# Designing an antibody against excisionase

A lysine in a surface loop, with a run of helical residues nearby, marks the site studied here on a bacterial excisionase. The binder is an antibody Fv. All structures and effects on binding come from a model's predictions, and nothing has been tested at the bench.

Target sequence: MTITYVKLGWVKAKIIEQHKGFTDDALNRMRQTGKIVEGVHWKKVRGVVVYNYEKLDEYFDNDGIAA

Starting design: VH: EVQLVQSGAEVKKPGESLKISCKGSGYTFTRGVLHWVRQAPGQRLEWMGSILLLVGKPAYNQKFKDRFVFSLDTSVSTAYLQISSLKAEDTAVYYCARSTIGERVYWGQGTTVTVSS VL: DIQMTQSPSSVSASVGDRVTITCSASQGIGKLLNWYQQKPGKAPKLLIYHASSLESGVPSRFSGSGSGTDFTLTISSLQPEDFATYYCQYEGYTENTFGGGTKLEIK

Predicted structure:
């Protein structure tokens, strides 16, 4: 039996908090300081901020220890 | 060990140009934000702008929009600050500083630039 | 642009004294404020990030507080190595501002 992974795609901060533990406030600070990149990790859709779940996962996993 | 190593001191005349390098080591270069900061003799720290390391997108303090260019060469883990049409008021120590996604900030040792007639 | 007003510009104090340095933002910045120590001829050293979080390896006599527009750095008992210039910084990637600095001198 093959296990298939389902992409979550662009989601609101609540989904990121539930799966990754980052609060909306922490994500907001990361956007303001440029630590996560607009167009890659997040974007605004009609004034609502959404995050690319898979891009954040890749980004934080690759830098999980702050060097 | 995480390090940012900057190119050596420069002595220049007004109207010349220069390019300061900032080479990173000991970490994944394309993570976080790199800032350029200058400090004229006896003066406060002055933020010049930043560059997003993942995508190479610069943002400039409006004071530094015209003669200052930030760039990256990720193949050698190096950021650059290019200054054209140097003025005497550009005499300063120039720092690169990397702000990581893990809340750490690493500074280069500084590059002293002297612009005199 | 956000202005950062730091005071005092200088302070004279003795070893063992308690010193408080303040920083005010011209508009709300939440907790996006860092504190740095700088000694002559050296790059700045991060002491406090996110207004109140102590950087690794920094002595616990340093503390920061504040949110919004008004922030403080406190050194609870000055040591000889603490005589330096201190800067606050609003950290953003498109807007970033240092305070004017506070020179802490031996009395």
């Amino acid at each position: 039996m093959t296990i298939t992974y389902v992409k979550l795609g662009w989601v609101k901060a609540k989904i990121i908090e539930q799966h990754k533990g980052f609060t909306d406030d922490a994500l907001n600070r990361m956007r303001q300081t440029g630590k996560i990149v607009e167009g890659v990790h997040w974007k605004k859709v009609r004034g609502v901020v959404v995050y690319n779940y898979e891009k954040l996962d890749e980004y934080f996993d690759n830098d999980g220890i702050a060097a | 060990e995480v390090q940012l190593v900057q190119s050596g001191a420069e002595v220049k005349k007004p109207g010349e140009s220069l390019k300061i390098s900032c080479k990173g080591s000991g970490y994944t270069f394309t993570r976080g934000v790199l800032h350029w900061v200058r400090q004229a003799p006896g003066q406060r720290l002055e933020w010049m702008g930043s560059i997003l390391l993942l995508v190479g997108k610069p943002a400039y303090n409006q004071k530094f929009k015209d003669r200052f260019v930030f760039s990256l060469d990720t193949s050698v883990s190096t950021a650059y600050l290019q200054i054209s049409s140097l003025k005497a008021e550009d005499t300063a120590v120039y720092y690169c500083a990397r702000s990581t996604i893990g809340e750490r900030v690493y500074w280069g040792q500084g590059t002293t630039v002297t612009v005199s007639s | 642009d956000i202005q950062m007003t730091q005071s005092p510009s200088s302070v004279s104090a003795s070893v063992g004294d308690r010193v408080t340095i303040t920083c005010s933002a011209s508009q709300g910045i939440g907790k996006l404020l860092n504190w740095y120590q700088q000694k002559p001829g050296k790059a700045p050293k991060l002491l406090i990030y996110h207004a109140s979080s102590l950087e690794s390896g920094v002595p616990s006599r340093f503390s920061g507080s504040g949110s919004g527009t008004d922030f403080t750095l406190t050194i609870s008992s000055l040591q000889p190595e603490d005589f330096a210039t201190y800067y606050c910084q609003y950290e953003g990637y498109t807007e970033n501002t240092f305070g004017g600095g506070t020179k802490l001198e031996i009395k």

Residues are numbered sequentially along each chain. H: and L: mark the binder's heavy and light chains, and unprefixed residues belong to the target.

1. H:R31 in CDR-H1 rests against Y59, and H:G102 in CDR-H3 grazes A66. Is the H:R31Y, H:G102F variant a predicted improvement over the starting design? Yes, and it becomes the running best. H:Y31 contacts Y59 and N62, H:F102 meets F60 and D63, and H:G26 gains a backbone hydrogen bond with A66. The rings probably bury more of this aromatic patch, though neither replacement is tested alone.

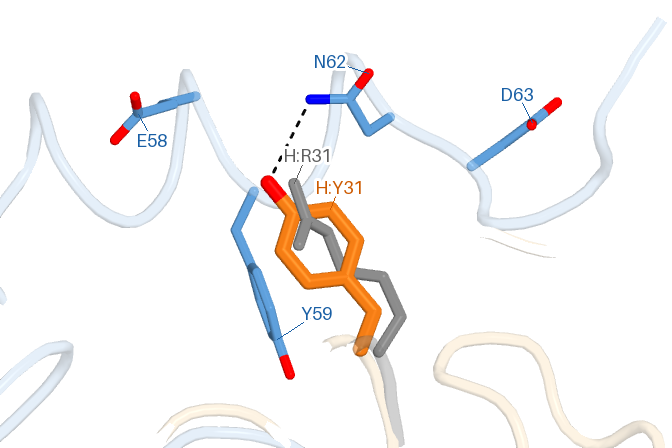
H:R31Y beside Y59, N62 and D63, with the old side chain gray, the new one orange and target residues blue. In every panel, a dashed line is a polar contact in that particular model; some don't hold up in repeat predictions, and the text doesn't count them.

2. H:Y31 touches Y59 and N62, the H:G32 backbone hydrogen-bonds to Y59, and L:L32 in CDR-L1 lies against R29 and Q32. Should H:Y31F, H:G32A and L:L32R give tighter modelled binding than the running best? No, much weaker, and the complex cannot be placed reliably. Alanine may crowd Y59, and arginine may repel R29.

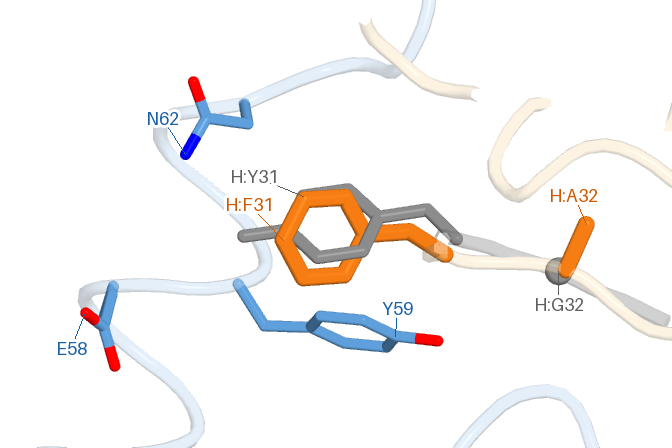
H:Y31F and H:G32A near E58, Y59 and N62, laid onto the earlier design's pose.

3. H:Y27 contacts G64, H:G32 bonds to Y59, and L:L32 meets R29 and Q32. Would H:Y27S, H:G32P and L:L32I leave predicted binding unaffected? No, it drops sharply, with no trustworthy arrangement of the partners. Proline restricts the backbone and lacks an amide hydrogen, so it may disrupt CDR-H1.

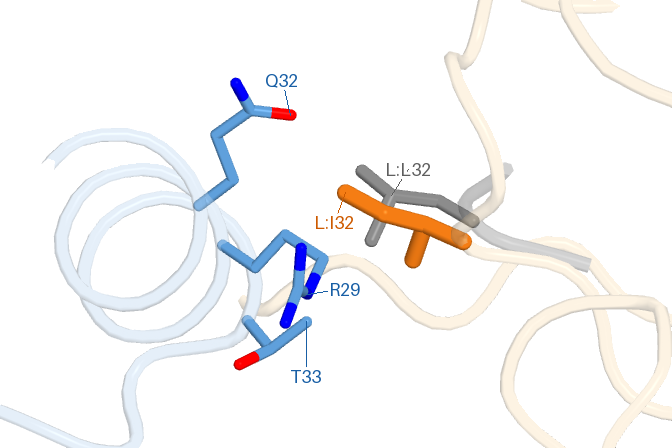
L:L32I beside R29, Q32 and T33.

4. H:Y27 touches G64, H:V55 in CDR-H2 touches V37, and L:H50 in CDR-L2 touches R29. Do H:Y27V, H:V55I and L:H50W make a stronger predicted partner? No, an equivalent one, so the running best stays. H:V27 skims D63, I65 and A66, H:I55 keeps V37, and L:W50 adds A26. New contacts, including an H:T100 hydrogen bond to D63, may just offset the lost H:G26 bond.

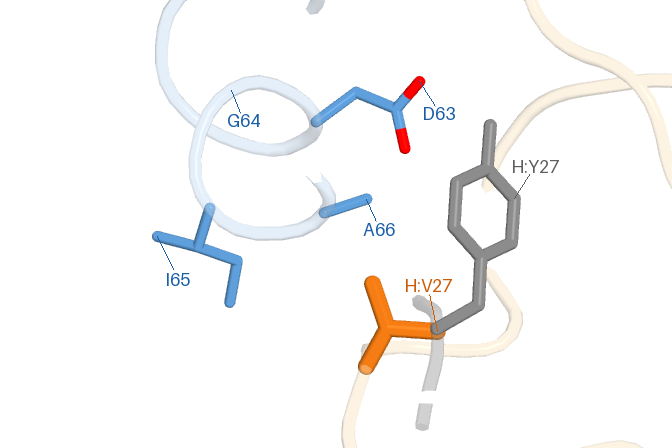
H:Y27V near D63, G64, I65 and A66.

5. H:Y31 lies against Y59 and N62, while in CDR-H3, H:S99 brushes K35 and H:Y106 makes no lasting contact. Do H:Y31S, H:S99D and H:Y106Q improve predicted binding? No, they are a step backward. H:S31 hydrogen-bonds to D63, H:D99 forms a salt bridge with K35, and H:V33 loses K35. The polar gains apparently cannot repay the missing ring against Y59.

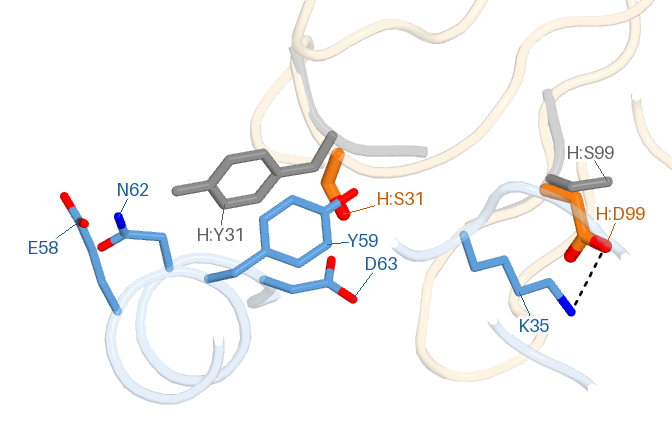
H:Y31S and H:S99D with K35, Y59, N62 and D63.

6. H:T100 grazes K35, H:Y106 stays clear of the target, and L:L32 contacts R29 and Q32. Is the H:T100W, H:Y106M, L:L32T variant expected to bind more tightly? No, far less tightly. H:W100 touches Y59, D63 and G64 and hydrogen-bonds to K35 and D63, while H:M106 stays clear. However, L:T32 only skims the target and L:E91 loses T33, so a loosened light chain may outweigh those gains.

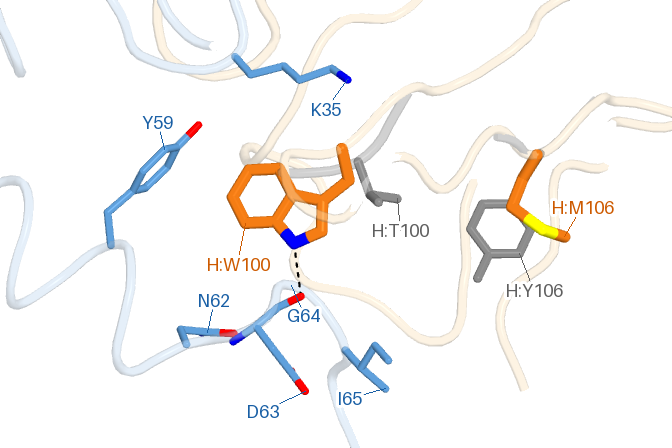
H:T100W and H:Y106M with K35, Y59, D63 and G64.

7. H:L54 in CDR-H2 covers V37 and V40, and H:F102 meets F60 and D63. Is computed binding unchanged by H:L54Y and H:F102L? No, it drops. H:Y54 hydrogen-bonds to K55 but leaves V37, while H:L102 gains a backbone bond to D63 but leaves F60. The lost hydrophobic contacts are probably worth more than these bonds.

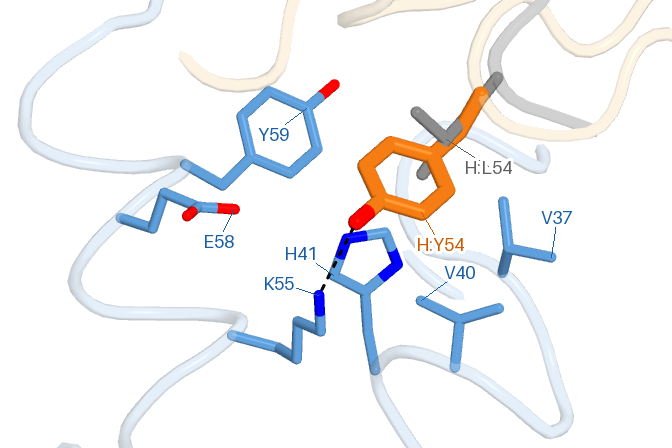
H:L54Y beside V37, V40 and K55.

8. H:T28 brushes G64, H:I101 rests on Y59 and F60, and L:G92 in CDR-L3 grazes Q32 and T33. Do H:T28S, H:I101P and L:G92H give the target a stronger predicted partner? Yes, and all three enter the running best. H:S28 forms a backbone hydrogen bond with G64, H:P101 adds K35 to its contacts, and L:H92 settles against Q32. Proline may stiffen CDR-H3 while staying nonpolar, but the credit cannot be divided.

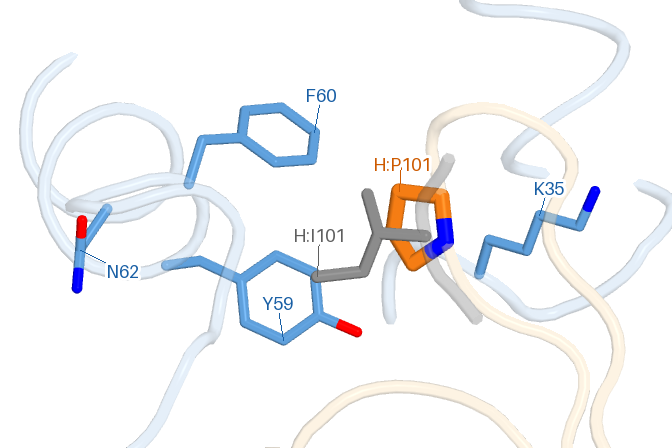
H:I101P among K35, Y59 and F60.

9. H:T100 skims K35, and H:P101 contacts K35, Y59 and F60. Is the H:T100E, H:P101E variant an improvement in the model? No, it is a large step backward. Neither glutamate forms a salt bridge with K35, H:E101 trades K35 and F60 for M30, and backbone bonds to G64 and A66 disappear. Unpaired charges near a hydrophobic patch and the acidic D63 are likely costly.

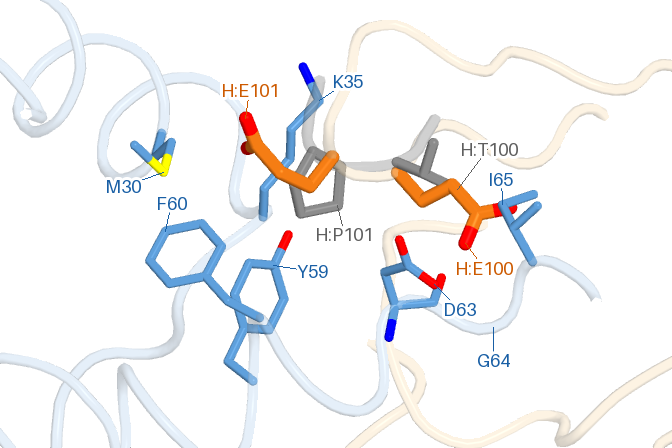
H:T100E and H:P101E near M30, K35, Y59, F60 and D63.

10. H:F102 now touches F22, F60 and D63, while L:E91 contacts T33 and forms a salt bridge with K35. Do H:F102N and L:E91T tighten predicted binding? No, they weaken it greatly. H:N102 only brushes D63 and I65, and L:T91 only brushes T33. Aromatic packing and a charge pair vanish together, and either loss could be responsible.

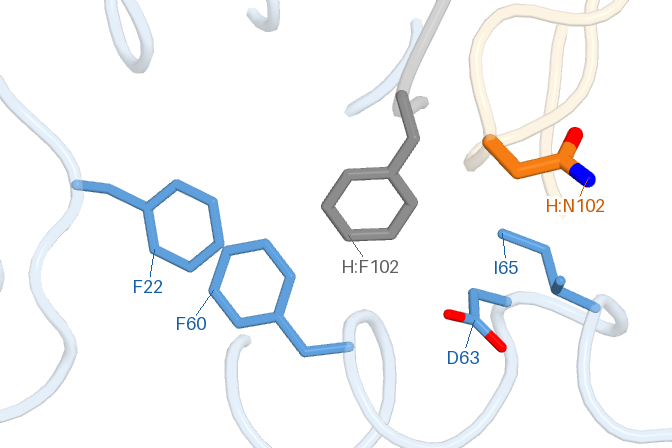
H:F102N with F22, F60, D63 and I65.

11. H:E103 and L:E91 both form salt bridges with K35, and L:E91 also touches T33. Would H:E103Q and L:E91R leave modelled binding as it is? No, it falls steeply, and the binder's position becomes uncertain. The lysine probably needs acidic partners, and this candidate neutralizes one and reverses the other.

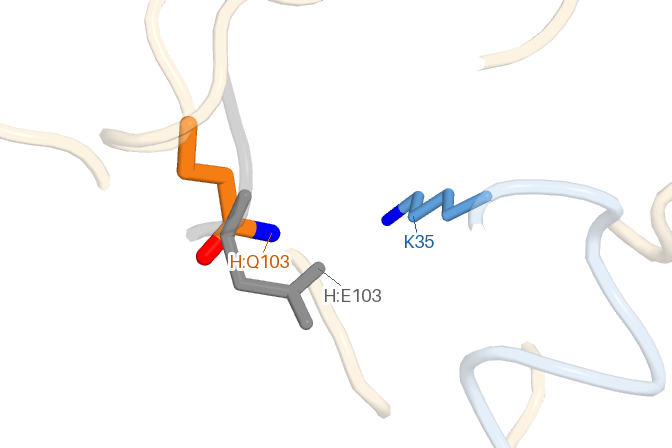
H:E103Q beside K35, laid onto the earlier design's pose.

12. H:S28 shares a backbone bond with G64, and H:V33 lightly touches T33 and G34. Do H:S28G and H:V33F yield a stronger computed partner? No, a much weaker one, without a dependable docked structure. Phenylalanine may be too bulky so close to the target's loop, and glycine may loosen CDR-H1.

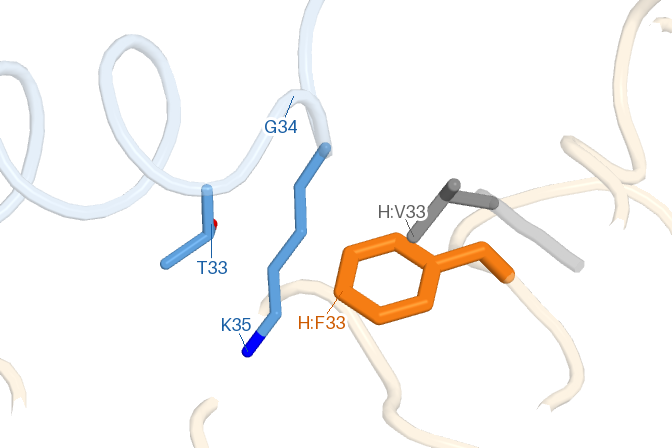
H:V33F near T33, G34 and K35.

13. H:G32 bonds to Y59 through its backbone, and L:L32 lies against R29 and Q32. Are H:G32M and L:L32Y a predicted improvement? No, they are far worse, and no reliable complex emerges. All three candidates replacing H:G32 fare this way, suggesting little room for a side chain, although each also changes L:L32.

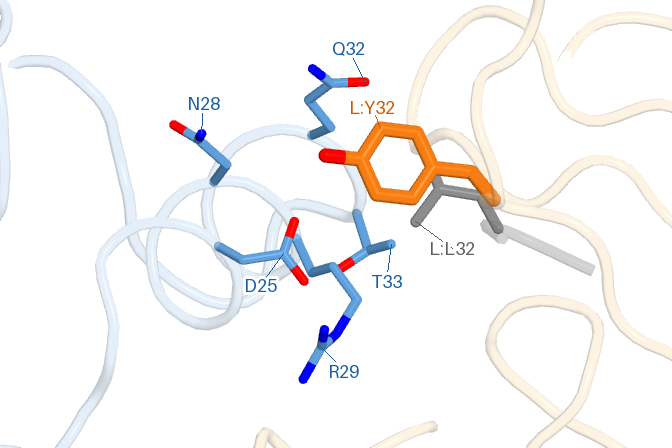
L:L32Y beside R29, Q32 and T33.

14. L:L32 contacts R29 and Q32, while L:Y93 covers Q32, T33 and G34 and shares a backbone bond with Q32. Is the L:L32F, L:Y93I variant expected to bind more tightly? Yes, and it becomes the running best. L:F32 adds T33, L:I93 keeps tyrosine's contacts, and L:H92 gains a hydrogen bond to Q32. A closer fit around this helix end seems to outweigh the loss of backbone bonds to G64 and A66.

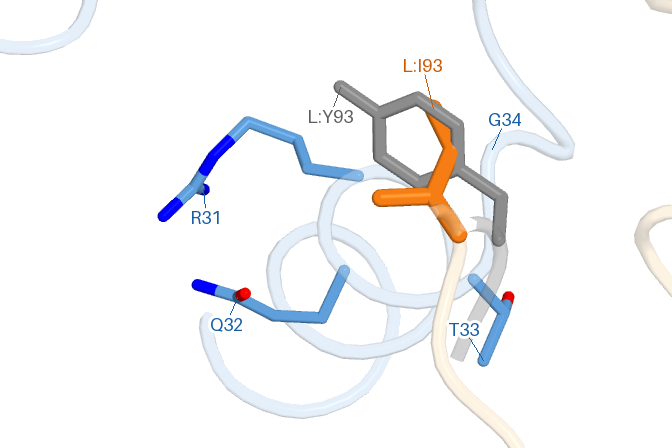
L:Y93I against Q32, T33 and G34.

15. H:T100 grazes K35, L:H92 both touches and hydrogen-bonds to Q32, and L:I93 covers Q32, T33 and G34. Is predicted binding indifferent to H:T100P, L:H92N and L:I93W? No, it drops. H:P100 still grazes K35, and L:N92 and L:W93 keep their bonds to Q32 but stop packing against it. H:V33 loses G34 and K35, and H:P101 swaps M30 for Y59, so the fit is probably looser.

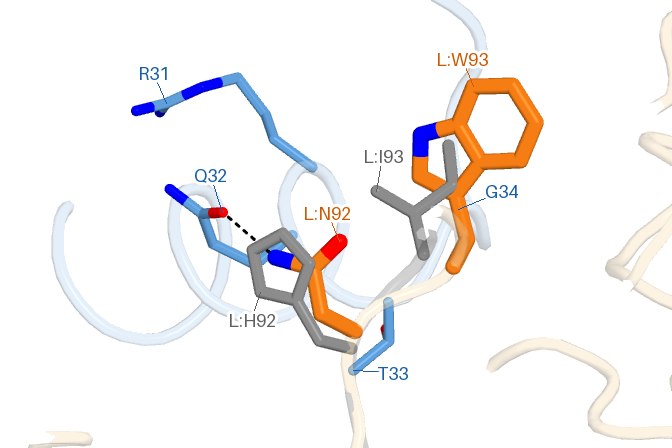
L:H92N and L:I93W beside Q32, T33 and G34.

16. H:T30 brushes Y59 and D63, and H:T100 brushes K35. Do H:T30I and H:T100L make a stronger partner in the model? No, a weaker one. H:I30 loses steady contact, and H:L100 only skims K35 and Y59. These small contact changes do not clearly explain the decline.

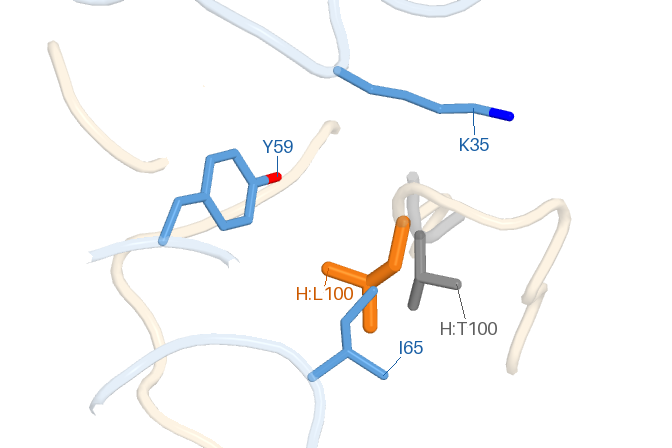
H:T100L near K35, Y59 and I65.

17. H:R98, at the base of CDR-H3, makes no lasting target contact, and H:T100 grazes K35. Do H:R98G and H:T100L improve predicted binding? No, they set it far back. Neither new residue engages the target firmly. Backbone bonds to G64 and A66 return, but H:G32 loses Y59, H:Y31 loses D63 and H:V33 loses K35. Since candidate 16 shares H:T100L and declines less, the arginine may support the loops' shape.

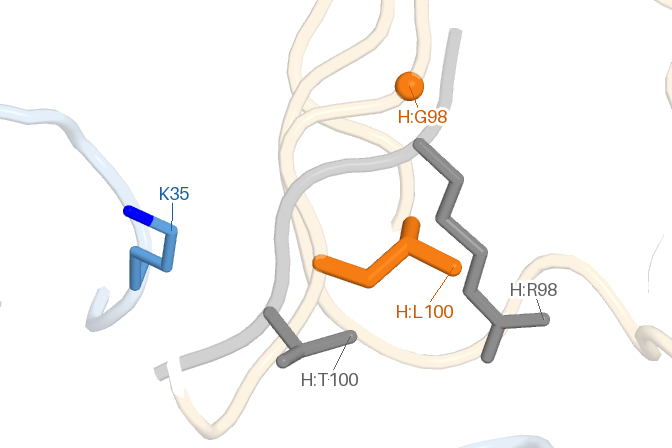
H:T100L and H:R98G with K35.

The overall best is candidate 14, predicted to bind far better than the start, with a confidently modelled interface. It carries H:T28S, H:R31Y, H:I101P, H:G102F, L:L32F, L:G92H and L:Y93I.

Final design: VH: EVQLVQSGAEVKKPGESLKISCKGSGYSFTYGVLHWVRQAPGQRLEWMGSILLLVGKPAYNQKFKDRFVFSLDTSVSTAYLQISSLKAEDTAVYYCARSTPFERVYWGQGTTVTVSS VL: DIQMTQSPSSVSASVGDRVTITCSASQGIGKFLNWYQQKPGKAPKLLIYHASSLESGVPSRFSGSGSGTDFTLTISSLQPEDFATYYCQYEHITENTFGGGTKLEIK

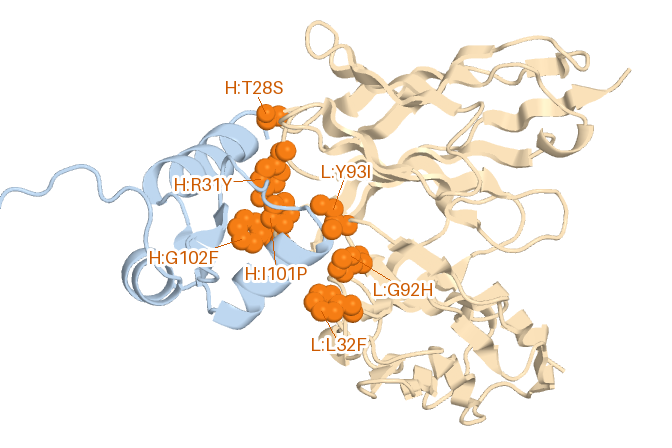
The final complex, with the target pale blue, the binder pale orange and side chains that differ from the start as orange spheres.

What does this target want from a binder? Because replacements come in groups, each preference is an inference. The predictions favor two acidic partners for K35, at H:E103 and L:E91. They favor rings on the patch formed by F22, M30, Y59 and F60, supplied by H:Y31, H:P101 and H:F102, and aliphatic H:L54 and H:V55 against V37. Along R29 and Q32 to G34, they favor aromatic L:F32, hydrogen-bonding L:H92 and a hydrophobic L:I93 that keeps the backbone bond to Q32.

The predictions also favor keeping H:G32 and H:V33 small and leaving H:R98 and H:T100 alone. They argue against placing positive charge near K35, putting charged or polar side chains at H:101 and H:102, and trading hydrophobic packing for extra hydrogen bonds.